# Antibody Fv mutations against ArfGAP with dual PH domains 2

The target was primate ArfGAP with dual PH domains 2.

Target sequence (possibly a single domain): MGDRERNKKRLLELLQAAGTGNAHCADCGAADPDWASYKLGIFICLNCSGVHRNFPDISKVKSVRLDFWDDSIVEGLKGTMDSS

Starting Fv, numbered sequentially along each chain: VH: QVQLQESGPGLVKPSETLSLTCTVSGGGSISGFQLWGWIRQPPGKGLEWIGSILTRGLTKYNPSLKSRVTISVDTSKNQFSLKMNSMTAADTAVYYCARFEVYFSEDSPYYSTLYIEYWGQGTLVTVSS VL: QSALTQPPSVSGAPGQRVAISCTGSSANIGAGTAVHWYQQLPRTAPKLLIYGNDKRPSGVPDRFSGSQSGTSASLVITGLQPEDEADYFCQSRYSESYVLVFGTGTKVTVL

All structures and binding outcomes here were computed, with no affinity measurements behind them.

## 1. Heavy-chain F33R

Heavy-chain F33, in CDR-H1, rested against target D27 and was mutated to arginine. The variant was a better predicted binder than the starting design and became the template, the design on which further mutations were made.

R33 lay against target C28 instead. A flexible, positive side chain may have suited the surroundings of the acidic D27 better than an aromatic ring, although no new salt bridge appeared.

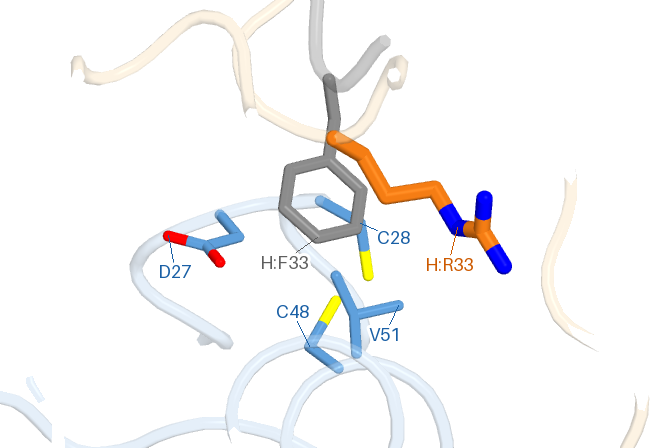
Heavy-chain F33R, with the old side chain in gray, the new one in orange and target D27, C28, C48 and V51 in blue. The close-ups each come from a single predicted structure, whose polar contacts are dashed; the text counts only contacts that most of the models share.

## 2. Light-chain Y98L

Leucine replaced light-chain Y98, a CDR-L3 residue that spanned target R53, N54 and P56. The mutation was predicted to diminish binding and was dropped.

L98 still touched N54 and P56 but no longer reached R53, suggesting that a broad ring covered this patch better. New hydrogen bonds, between the backbones of heavy-chain R33 and target D27 and from light-chain R93 to target N54, did not make up the difference.

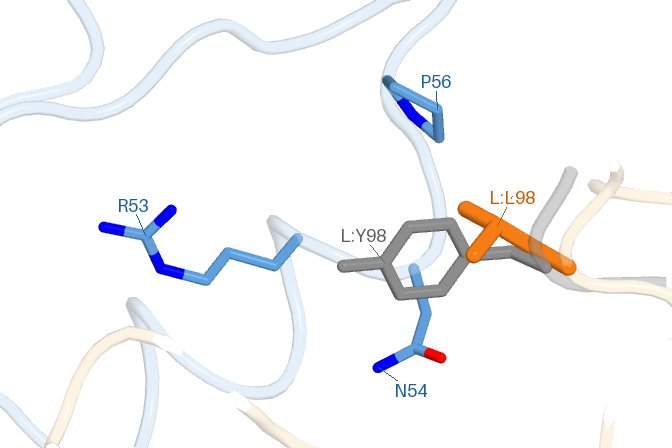
Light-chain Y98L beside target R53, N54 and P56.

## 3. Heavy-chain F104A

In CDR-H3, heavy-chain F104 lay over the helical target residues N47 and G50. With alanine in its place, the design ranked far lower than the template, so F104 stayed.

A104 touched only target L46. Heavy-chain R33 and V102 picked up contacts with target D27 and N47, respectively, but heavy-chain S112 lost its hydrogen bond to target N54, and light-chain Y98 left target P56. Heavy-chain E106 also came near the similarly charged target D34. The ring probably filled the space over G50, which has no side chain, and helped seat the whole loop.

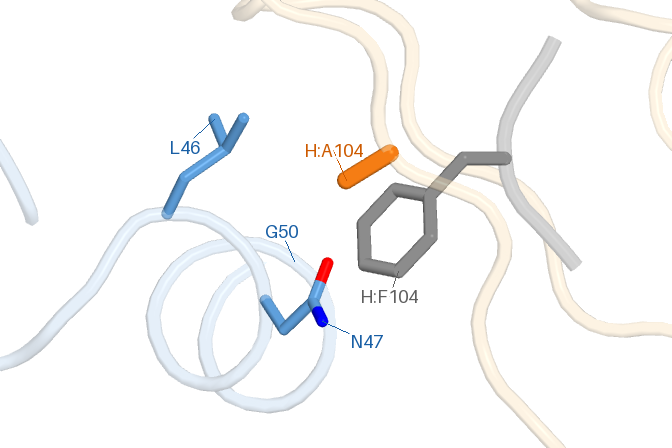
Heavy-chain F104A with target L46, N47 and G50.

## 4. Heavy-chain T59I

Heavy-chain T59, in CDR-H2, only grazed target F55 and I58. Mutating it to isoleucine gave a poorer predicted binder, and the template was unchanged.

I59 brushed the same residues just as lightly, so the added hydrophobicity brought no new packing. The contacts did not explain the decline.

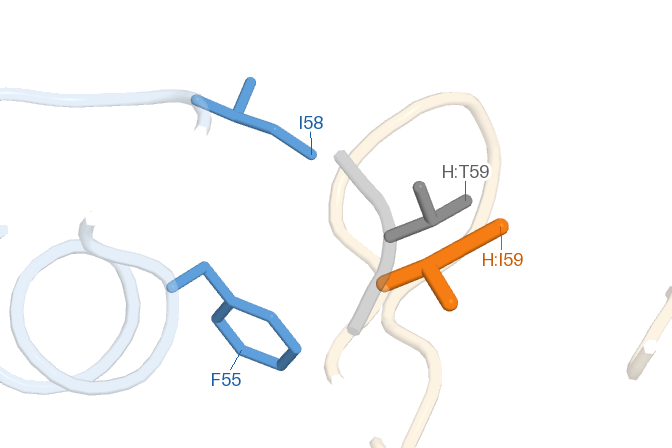
Heavy-chain T59I near target F55 and I58.

## 5. Light-chain R93S

Light-chain R93, in CDR-L3, made marginal contact with target N54 and was changed to serine. This variant was expected to be a much weaker binder and was set aside.

S93 had no lasting contact with the target, while heavy-chain Y110 gained a backbone hydrogen bond to target R53. Losing so faint a contact hardly accounted for the size of the drop. The arginine may also have supported the neighboring loops.

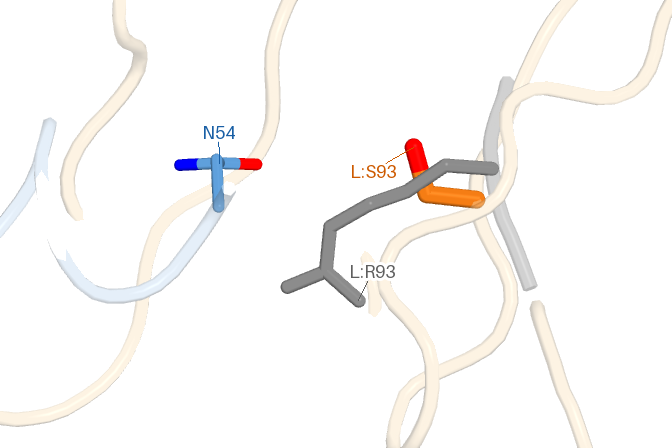
Light-chain R93S and target N54.

## 6. Heavy-chain S52R

Arginine was placed at heavy-chain S52, a CDR-H2 residue that sat against target F55. The design ranked lower, and serine was retained.

R52 touched both F55 and target N54 and formed a hydrogen bond to the N54 backbone. Fitting a long, charged side chain into a serine's space may have cost more than these added contacts returned.

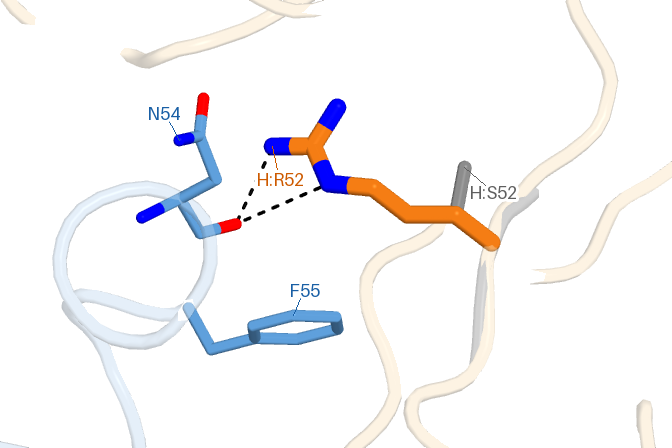
Heavy-chain S52R next to target N54 and F55.

## 7. Heavy-chain G57Y

Heavy-chain G57, also in CDR-H2, had no consistent contact with the target. Its mutation to tyrosine was predicted to diminish binding sharply and was not carried forward.

Y57 formed a hydrogen bond to target D27 and leaned on target L40. However, heavy-chain R56 lost its salt bridge to D27, and heavy-chain L54 came away from target V51. The ring likely displaced useful neighbors, or the loop needed a backbone shape that glycine adopts most easily.

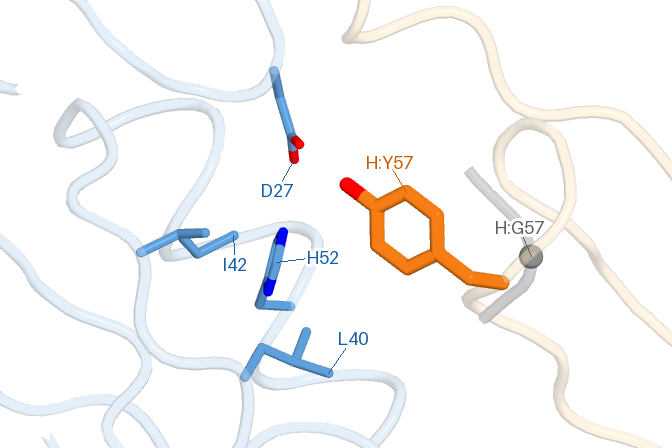
Heavy-chain G57Y with target D27, L40, I42 and H52.

## 8. Heavy-chain R33G

Heavy-chain R33, introduced in variant 1 and in contact with target C28, was reduced to glycine. The result ranked higher and became the new template.

The backbone of G33 formed a hydrogen bond with that of target D27. With glycine ahead of arginine, and arginine ahead of phenylalanine, this position seemed to benefit more from flexibility and room for a close approach than from side-chain packing.

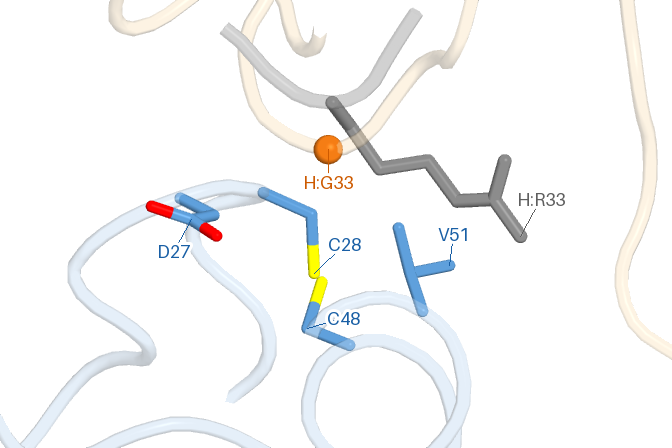
Heavy-chain R33G alongside target D27, C28, C48 and V51.

## 9. Heavy-chain Q34V

Valine replaced heavy-chain Q34, a CDR-H1 residue with no stable partner on the target. Predicted binding was essentially unchanged, and the template kept glutamine.

V34 did not engage the target either, which probably explained the tolerance. Elsewhere, heavy-chain R56 gained packing against target D27, while heavy-chain L58 lost contact with target L40.

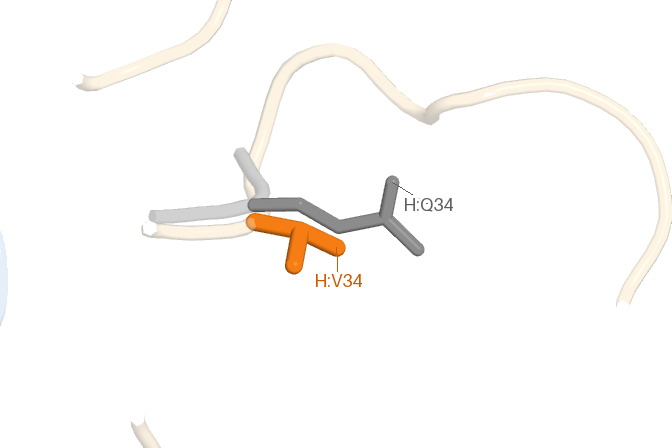
Heavy-chain Q34V, with no target residue near enough to be drawn.

## 10. Light-chain Y98W

Light-chain Y98, still covering target R53, N54 and P56, was mutated to tryptophan. The variant ranked about level with the template and was not adopted.

W98 held R53 and N54 but gave up P56. Heavy-chain R56 again gained packing against target D27, and heavy-chain L58 left target L40. Set beside Y98L, the result suggested that an aromatic ring reaching R53 mattered more than contact with P56.

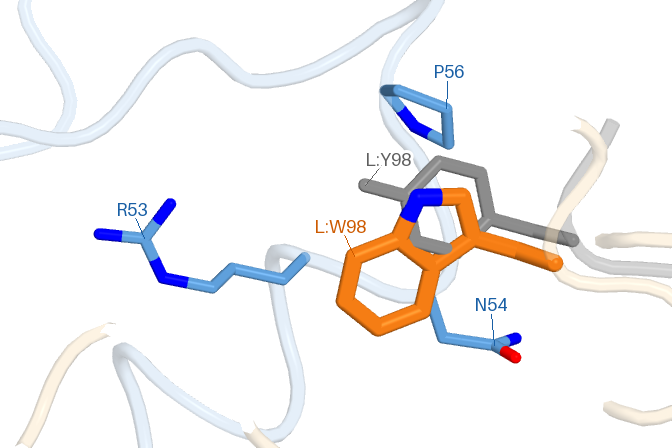
Light-chain Y98W beside target R53, N54 and P56.

## 11. Heavy-chain S112R

Heavy-chain S112, in CDR-H3, nestled against target G50 and made hydrogen bonds to the G50 backbone and to target N54. Substituting arginine produced a far poorer predicted binder, which was discarded.

The variant could not be placed reliably on the target, so its contacts were unknown. Arginine was probably too large for a site where serine fitted closely against the helix.

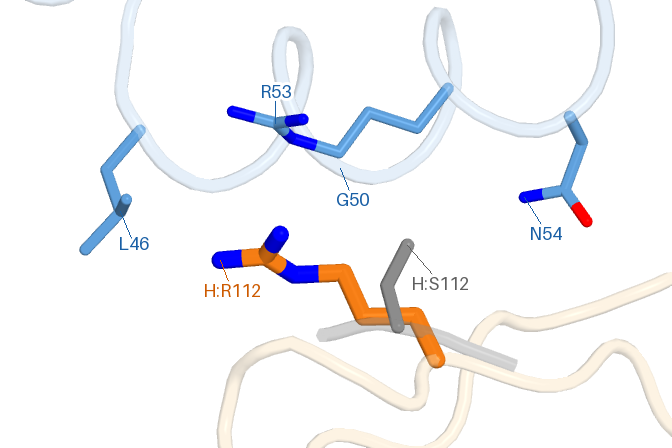
Heavy-chain S112R with target L46, G50, R53 and N54.

## 12. Heavy-chain P109V

Heavy-chain P109, a CDR-H3 residue resting on target W35, was changed to valine. The variant was expected to bind about as well as the template, which kept proline.

V109 maintained the W35 contact and added target L46. Either compact, nonpolar side chain appeared adequate, and the loop did not seem to depend on proline's rigidity.

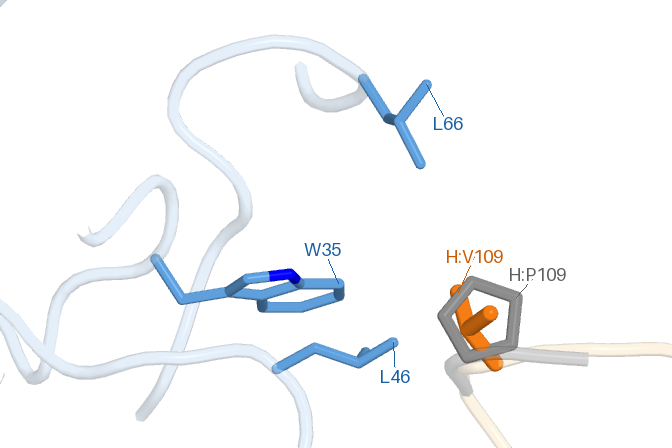
Heavy-chain P109V near target W35, L46 and L66.

## 13. Heavy-chain L35A

In CDR-H1, heavy-chain L35 contacted target V51 and F55. Shortening it to alanine was predicted to boost binding, and this variant took over as the template.

A35 touched only F55, but several contacts appeared that the previous template lacked. Heavy-chain S52 met target F55, heavy-chain K60 formed a salt bridge with target D57, and heavy-chain S112 added a backbone hydrogen bond to target N54. Removing bulk may have let the other loops settle more closely. The backbone bond between heavy-chain G33 and target D27 disappeared, so it was apparently dispensable.

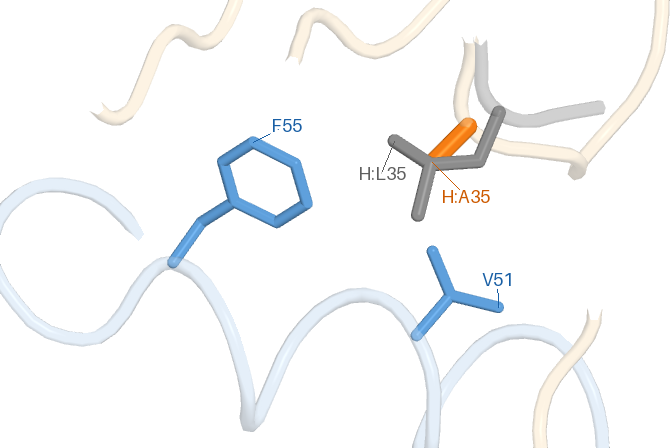
Heavy-chain L35A with target V51 and F55.

## 14. Heavy-chain R56S

Heavy-chain R56, in CDR-H2, formed a salt bridge with target D27, hydrogen-bonded to the backbone of target A26 and lay along target I42. With serine there, the design was expected to be a weaker binder, so arginine remained.

S56 made no persistent contact with the target, and heavy-chain L58 parted from target F55. Serine presumably lacked both the reach and the charge to engage this loop of the target.

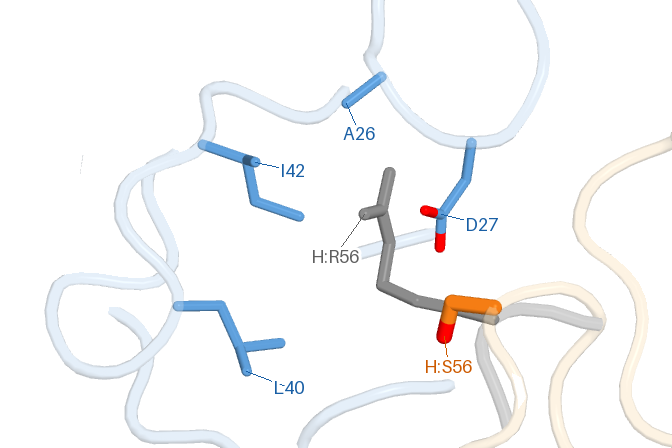
Heavy-chain R56S with target A26, D27, L40 and I42.

## 15. Heavy-chain Y110S

Serine replaced heavy-chain Y110, a CDR-H3 residue that pressed against target W35 and D67 and formed a hydrogen bond to D67. The variant ranked lower and was not kept.

S110 only skimmed target R53, and heavy-chain P109 also lost contact with target W35. A hydroxyl alone was apparently insufficient, probably because the ring supplied both the packing surface and the length to reach D67.

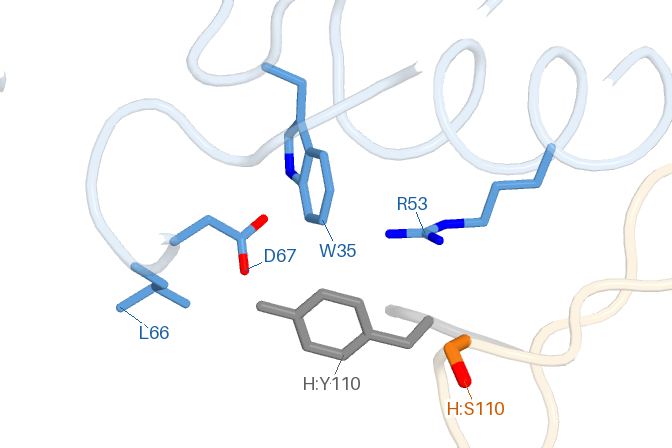
Heavy-chain Y110S with target W35, R53, L66 and D67.

## Final design

The best design was variant 13, which differed from the start by heavy-chain F33G (reached through arginine) and L35A. It was a far better predicted binder than the starting Fv, and its interface was modeled with confidence.

Final sequence: VH: QVQLQESGPGLVKPSETLSLTCTVSGGGSISGGQAWGWIRQPPGKGLEWIGSILTRGLTKYNPSLKSRVTISVDTSKNQFSLKMNSMTAADTAVYYCARFEVYFSEDSPYYSTLYIEYWGQGTLVTVSS VL: QSALTQPPSVSGAPGQRVAISCTGSSANIGAGTAVHWYQQLPRTAPKLLIYGNDKRPSGVPDRFSGSQSGTSASLVITGLQPEDEADYFCQSRYSESYVLVFGTGTKVTVL

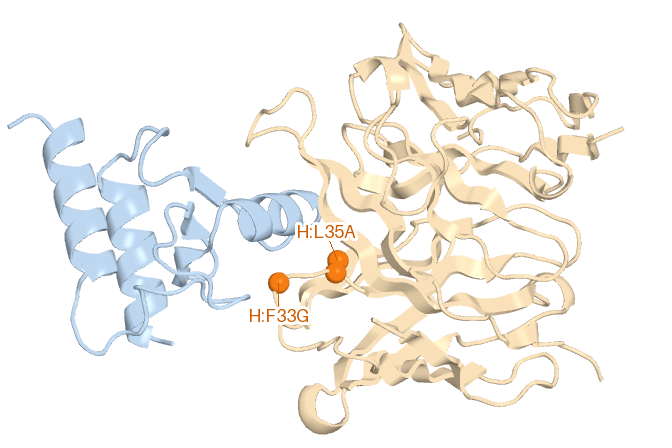
The final complex, with the target in pale blue, the binder in pale orange and the changed heavy-chain positions 33 and 35 as orange spheres.

## What the predictions favored

The modeled interface centered on the target's helical residues between L46 and N54, together with the adjoining F55. Against the helix, the predictions favored a large ring at heavy-chain 104 and a small hydrogen-bonding residue at heavy-chain 112. Heavy-chain L54, L58, V102 and L114 supplied nonpolar packing, and heavy-chain K60 paired with target D57, though none of these was mutated.

Around that center, the preferred residues were arginine at heavy-chain 56 for target D27, tyrosine at heavy-chain 110 for target W35 and D67, arginine at light-chain 93 near target N54, and an aromatic residue at light-chain 98 for target R53 and N54. Small residues ranked highest at heavy-chain 33 and 35, while heavy-chain 34 and 109 tolerated valine without gain.

The predictions argued against trimming those aromatic and arginine side chains, adding bulk at heavy-chain 52, 57 or 112, and placing isoleucine at heavy-chain 59. Extra contacts at a mutated position were no guarantee of stronger predicted binding. The favored design shed bulk in CDR-H1 and kept the side chains of the other loops intact.